Client: A phenylalanine sits among charged and polar neighbors on a helix of my target, a DUF600 family protein from unclassified Agarivorans. What does a nanobody need to suit that surface?

The target sequence, possibly one domain of the protein, is: MDQNSVELLQKIFEIIDSDLSSKGFDYLRFEYSCLRWDGLGMKECSLTFHDDEGLHEDCSIEDHKIHFLFDDLHREMKDRGEDWKSCFIIFEQGKVKTRFGYEENPPPW

The starting nanobody is: QVQLVESGGGLVQAGGSLRLSCAASGFTFNLYTMRWYRQAPGKEREWVAAISYLDDDTYYADSVKGRFTISRDNAKNTVYLQMNSLKPEDTAVYYCNVLRFTFDGPVGSYWGQGTQVTVSA

Backbone model:
């Protein structure tokens, strides 16, 4: 993965971490998803995380700049031939993983 | 390697102010979010504030919003925490922290040795 995309992922991770931390969550694991429907002009992002109180699903990030960062990430990668339709950022056990899907997503409804 | 050195702690009366500094070295400072944590005796370390390398993006724990201001000077590789309207509840060792992100790999967390802040009633 190119250096510009790595820096964008770093920015995205830091926004997620800061949002959860500002709300007082000491998370053990999170998964952030960004699903794109470019033919519909739609994007759907959601956060799921786990802490000592349990699982928290369908959470949102207050800092909406994260959406623009994902758009920048998609543009950077698409310019290099990687036109992903889904992106997952997973933090678990002190590790971060990213996963990209290239198949069209099911309709959001 | 990564080094973080906090300074500026001390004893202050409630309602007073202190400015903490954290000098950083061993990494490309302006590409990383810098964070402040604190730990009171017998308690778990808690997050206080963060400043993103996206310039002017700052985040705060609810308990310090409006009283504390995080800032950075990329030319000096230094992050600051301006603490105003201090309360006895702010008494803690304050730590500066950076997360080192590696794509599809481990996230390293690096801490300074801390600086003591004591707020008397």
């Amino acid at each position: 993965m190119d250096q510009n995309s790595v820096e964008l992922l770093q920015k995205i991770f830091e926004i997620i971490d800061s949002d959860l931390s500002s709300k007082g969550f000491d998370y053990l694991r999170f998964e952030y998803s960004c699903l794109r429907w470019d033919g519909l002009g739609m994007k759907e992002c959601s956060l799921t995380f786990h802490d000592d109180e349990g699982l928290h699903e369908d959470c949102s990030i207050e800092d909406h700049k994260i959406h623009f960062l994902f758009d920048d990430l998609h543009r950077e990668m698409k310019d290099r031939g990687e036109d992903w339709k889904s992106c997952f950022i997973i933090f678990e056990q002190g590790k971060v993983k990213t996963r990209f899907g290239y198949e069209e997503n099911p309709p959001p409804w | 390697q990564v080094q973080l050195v906090e300074s500026g702690g001390g004893l202050v009366q409630a309602g007073g102010s202190l400015r903490l500094s954290c000098a950083a070295s061993g990494f490309t400072f302006n590409l990383y979010t810098m964070r402040w944590y604190r730990q009171a005796p017998g308690k778990e370390r808690e997050w206080v504030a963060a400043i993103s390398y996206l310039d002017d993006d700052t985040y705060y724990a609810d308990s310090v919003k409006g009283r504390f201001t995080i800032s950075r000077d990329n030319a000096k590789n230094t992050v600051y925490l301006q603490m105003n309207s201090l309360k006895p509840e702010d008494t803690a060792v304050y730590y500066c922290n950076v997360l080192r992100f590696t794509f599809d790999g481990p996230v390293g967390s690096y801490w300074g040795q801390g600086t003591q802040v004591t707020v008397s009633a």

Consultant: All structures and effects on binding here are computed, and none has been tested experimentally. Numbering runs sequentially along each chain rather than following an antibody scheme.

Client: What happens with Arg35Asn, in the binder's CDR1?

Consultant: It is predicted to bind worse than the start, so Arg35 stays. A long, positive side chain becomes a short, neutral amide, but neither design is placed reliably on the target, so contacts cannot explain the result.

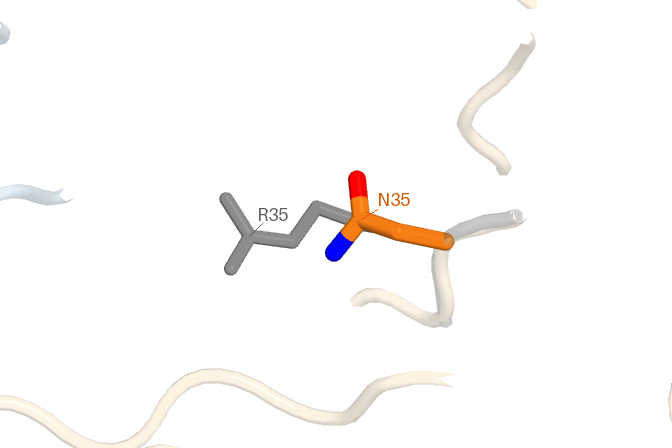
Arg35Asn, with the old binder laid onto the new pose, the old side chain gray and the new one orange; target residues, blue in close-ups, are too distant to be drawn. Here and below, any dashes link polar atoms that lie close in one sampled model; the text goes by what most predictions agree on, which may be fewer bonds.

Client: And Tyr53Trp, in CDR2?

Consultant: The calculation disfavors it relative to the start. Tryptophan enlarges the aromatic group and lacks the hydroxyl. With both poses uncertain, I cannot say which difference matters.

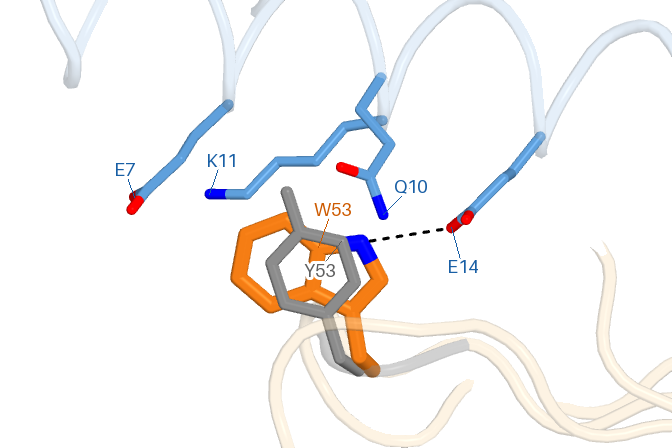
Tyr53Trp with target Glu7, Gln10, Lys11 and Glu14.

Client: What about Tyr32Arg, in CDR1?

Consultant: Predicted binding is worse, and the start remains the best design so far. This replacement trades an aromatic ring for a flexible, positive side chain, with no dependable contacts to compare before or after.

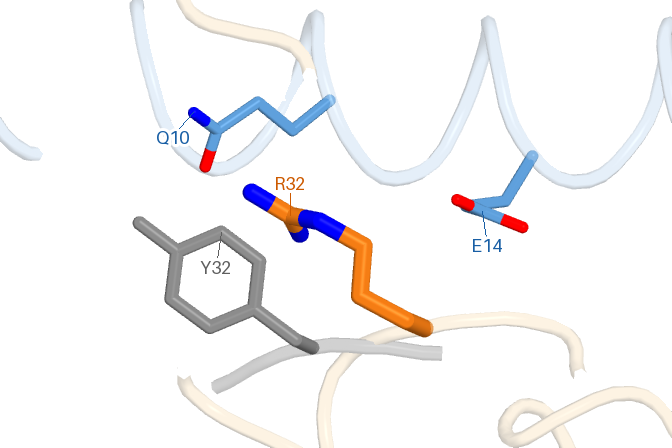
Tyr32Arg with target Gln10 and Glu14.

Client: How does Tyr59Phe, in CDR2, compare?

Consultant: It is disfavored by the calculation, so Tyr59 stays. Only the hydroxyl is removed, which suggests that this group is useful, although neither pose is certain enough to identify a partner.

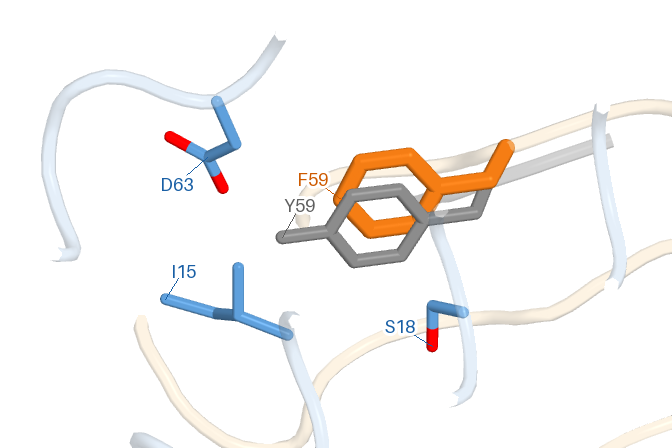
Tyr59Phe with target Ile15, Ser18 and Asp63.

Client: What does Leu31Val do in CDR1?

Consultant: It is predicted to bind better, and this becomes the best design so far. With the shorter, beta-branched side chain, the model has a pose whose contacts can be read. Val31 itself has no consistent partner on the target, so any benefit is probably indirect, perhaps through loop shape.

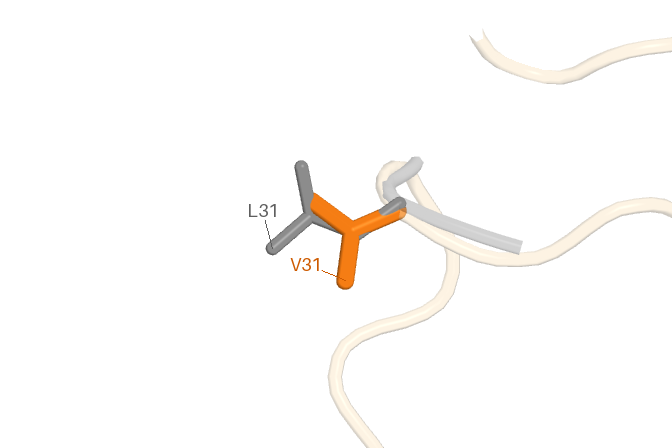
Leu31Val, with the old binder laid onto the new pose and no target residue near enough to draw.

Client: With Val31 carried forward, how does Asp55Gln in CDR2 fare?

Consultant: The calculation strongly disfavors it. Binder Asp55 forms a salt bridge with target Lys11, while the glutamine design has no reliable pose. An amide can form hydrogen bonds but cannot balance lysine's charge, so the negative charge probably matters. Asp55 stays.

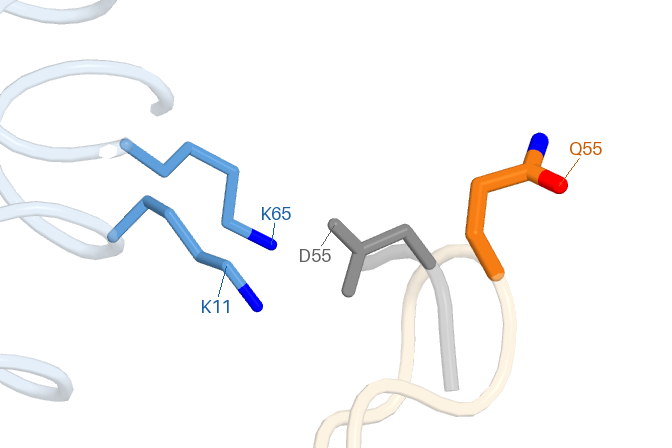
Asp55Gln, with the variant laid onto the earlier design's pose, beside target Lys11 and Lys65.

Client: And Ser52Thr, in the same loop?

Consultant: That design is predicted to bind far worse and is dropped. Binder Ser52 hydrogen-bonds to target Glu14, and with threonine the binder's placement becomes uncertain. The hydroxyl is still there, so the added methyl may crowd the site or turn that hydroxyl away from the carboxylate.

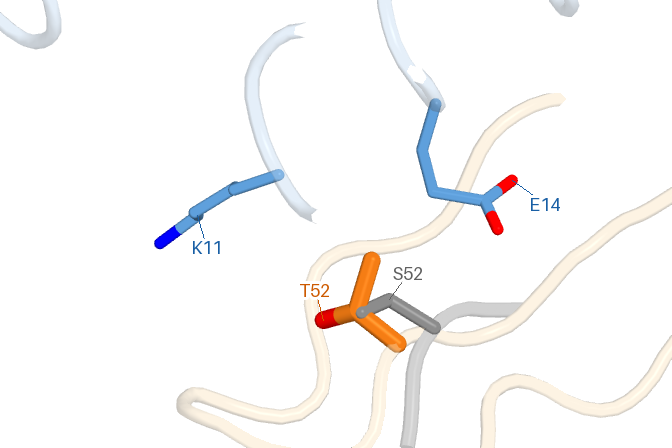
Ser52Thr with target Lys11 and Glu14.

Client: What comes of Thr33Arg, in CDR1?

Consultant: It is heavily disfavored by the calculation. Binder Thr33 also hydrogen-bonds to target Glu14, whereas arginine leaves no trustworthy pose. A positive charge might seem suited to this acidic stretch of helix, but the long side chain may be unable to position it usefully.

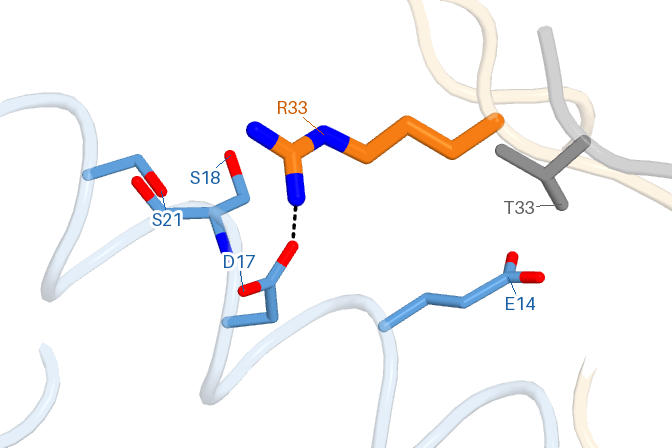
Thr33Arg with target Glu14, Asp17, Ser18 and Ser21.

Client: How about Asp104Asn, in CDR3?

Consultant: It is predicted to bind worse, leaving Leu31Val alone as the best design so far. Binder Asp104 pairs its backbone with that of target Val96 through a hydrogen bond, and the asparagine design has no settled placement. Asparagine could make the same backbone bond, so that contact does not explain the loss.

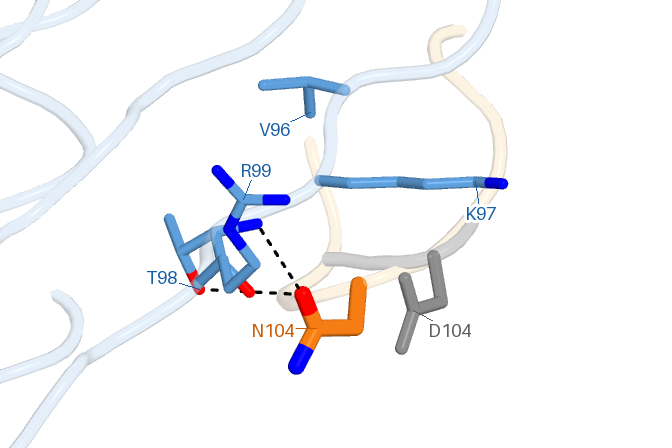
Asp104Asn with target Val96, Lys97, Thr98 and Arg99.

Client: What is the result for Thr33Tyr, in CDR1?

Consultant: The calculation favors it, and Tyr33 joins Val31. In place of threonine's hydrogen bond to target Glu14, tyrosine lies against Glu14 and Asp17 and hydrogen-bonds to Asp17. The ring plausibly supplies packing surface while carrying a hydroxyl farther along the helix. Elsewhere, binder Tyr53 exchanges its hydrogen bond to target Gln10 for packing, and binder Asp104 gains a hydrogen bond to the backbone of target Thr98.

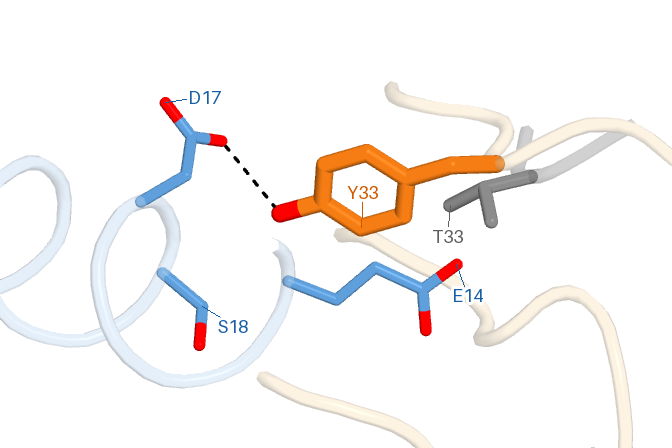
Thr33Tyr with target Glu14, Asp17 and Ser18.

Client: And from there, Tyr33Leu?

Consultant: Predicted binding is far worse, so Tyr33 stays. Tyrosine's packing and its hydrogen bond to target Asp17 give way to an uncertain pose. Leucine offers these acidic residues no polar group. Taken with threonine and arginine, this suggests that the position wants a well-placed hydroxyl more than bulk or positive charge.

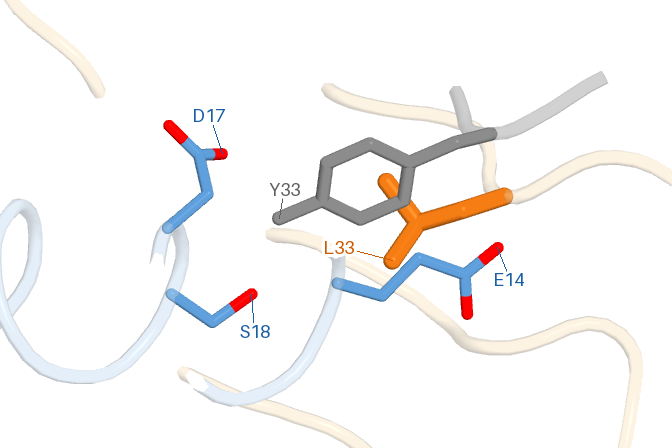
Tyr33Leu with target Glu14, Asp17 and Ser18.

Client: What does Tyr53Ser do in CDR2?

Consultant: It is predicted to bind better and is carried forward with Val31 and Tyr33. Binder Tyr53 rests against target Glu7 and Gln10, with its backbone hydrogen-bonded to Glu14. Serine keeps that backbone bond and adds side-chain hydrogen bonds to Gln10 and Glu14. Binder Leu54 also gains packing against target Gln10 and Lys11, and binder Tyr33 hydrogen-bonds to the backbone of target Glu14. A small polar residue may let the loop sit closer, which also fits the result for tryptophan.

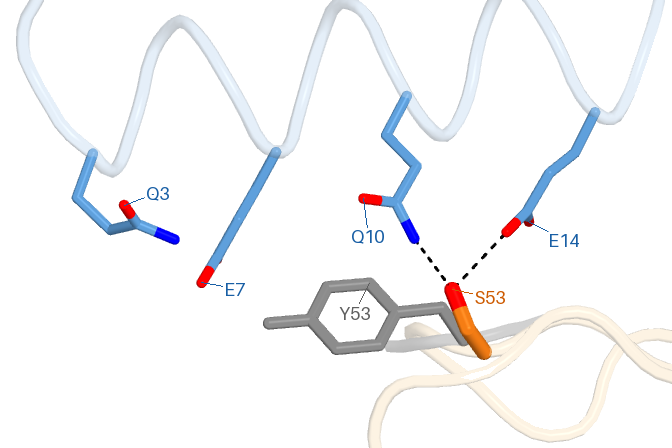
Tyr53Ser with target Gln3, Glu7, Gln10 and Glu14.

Client: And Leu54Asn, next door?

Consultant: This replacement is strongly disfavored by the calculation, so Leu54 stays. Leucine nestles against target Glu7, Gln10 and Lys11, whereas asparagine only grazes Glu7 and Lys11. Binder Ser52 loses its hydrogen bonds to target Lys11 and Glu14, and new packing of binder Val107 against target Gly94 and Lys95 does not compensate. Long polar side chains have hydrocarbon stems, which leucine probably covers better than a small amide can.

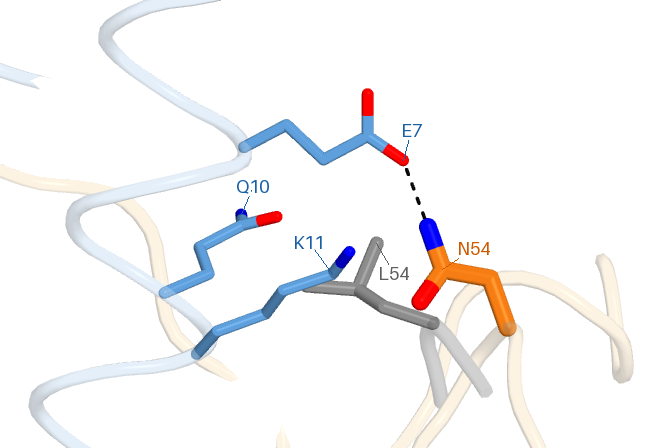
Leu54Asn with target Glu7, Gln10 and Lys11.

Client: How does Val107Ala, in CDR3, fare?

Consultant: It is predicted to bind worse and is not kept. Binder Val107 contacts target Phe13, Phe91 and Val96 and makes a backbone-to-backbone hydrogen bond with Gly94. Alanine merely brushes Gly94, and seems too small to fill this hydrophobic patch between helix and strands. Hydrogen bonds from binder Ser52 to target Lys11 and from binder Asp104 to the target Thr98 backbone also disappear. Binder Asp57 no longer sits near the like charge of target Asp63, but any relief is insufficient.

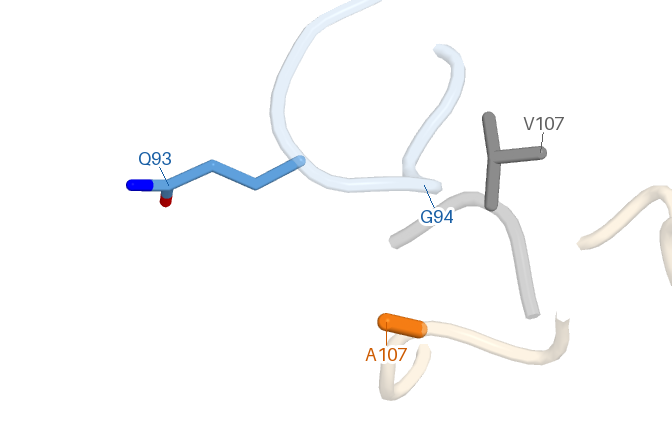
Val107Ala, with the old binder laid onto the new pose, beside target Gln93 and Gly94.

Client: What about Phe103Leu, also in CDR3?

Consultant: It is favored by the calculation, making this the best design so far. Phenylalanine sits against target Met1, Val6 and Leu9. Leucine keeps those partners and also reaches Thr98, while binder Tyr33 gains a hydrogen bond to target Ser18. A branched aliphatic side chain may fit this largely nonpolar corner better than a flat ring.

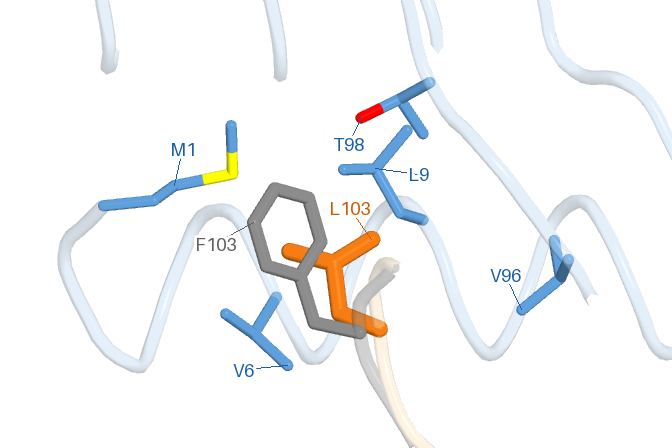
Phe103Leu with target Met1, Val6, Leu9, Val96 and Thr98.

Client: With Leu103 in place, what does Val107Ala do?

Consultant: Predicted binding is again worse, so Val107 stays. This time alanine keeps the backbone bond to target Gly94 but still loses the packing against Phe13, Phe91 and Val96, which points to valine's side chain as the important part. Binder Leu103 also loses contact with target Val6, and the hydrogen bonds from binder Tyr33 to target Ser18 and from binder Asp104 to the target Thr98 backbone are gone.

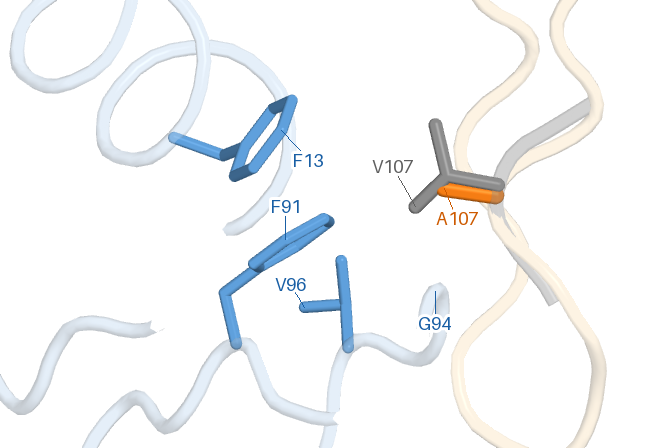
Val107Ala in the Leu103 design, with target Phe13, Phe91, Gly94 and Val96.

Client: Which design is best overall?

Consultant: The one combining Leu31Val, Thr33Tyr, Tyr53Ser and Phe103Leu. It is predicted to bind far better than the start, and its interface is modeled with confidence.

Its sequence is: QVQLVESGGGLVQAGGSLRLSCAASGFTFNVYYMRWYRQAPGKEREWVAAISSLDDDTYYADSVKGRFTISRDNAKNTVYLQMNSLKPEDTAVYYCNVLRFTLDGPVGSYWGQGTQVTVSA

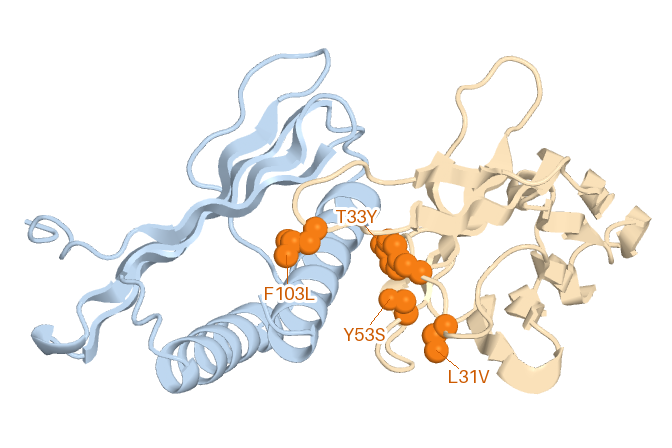
The whole final complex, with the target pale blue, the binder pale orange and the side chains that differ from the start as orange spheres.

Client: So what does this target want from a binder?

Consultant: Along the polar side of the helix, the predictions favor well-placed hydroxyls. Binder Ser52 and Ser53 converge on target Glu14 and also hydrogen-bond to Lys11 and Gln10, respectively, while binder Tyr33 reaches target Asp17 and Ser18. Among these polar contacts, they favor a hydrophobic leucine at binder position 54 and an acid at 55, opposite target Lys11.

The final model also has salt bridges from binder Arg35 to target Asp17 and from binder Asp57 to target Lys11 and Lys65. Binder Tyr59 hydrogen-bonds to target Lys11, and framework Trp47 covers target Ser18, Ser21 and Ser22. No replacement tests binder Asp57 or Trp47, so their contributions are less certain.

In CDR3, the predictions favor branched hydrophobic side chains: Leu103 against target Met1, Val6 and Leu9, and Val107 against target Phe13, Phe91 and Val96. Binder Leu99 and Phe101 add to the cover over target Phe13, while the loop's backbone pairs with target Gly94 and Val96. Outside the direct contacts, valine is preferred to leucine at binder position 31.

The predictions argue against extra bulk at binder positions 52 and 53, arginine at 32 or 33, and leucine at 33. They also disfavor neutral amides in place of the charges at 35, 55 and 104, removal of the hydroxyl at 59, and any loss of hydrophobic bulk tried at 54 or 107.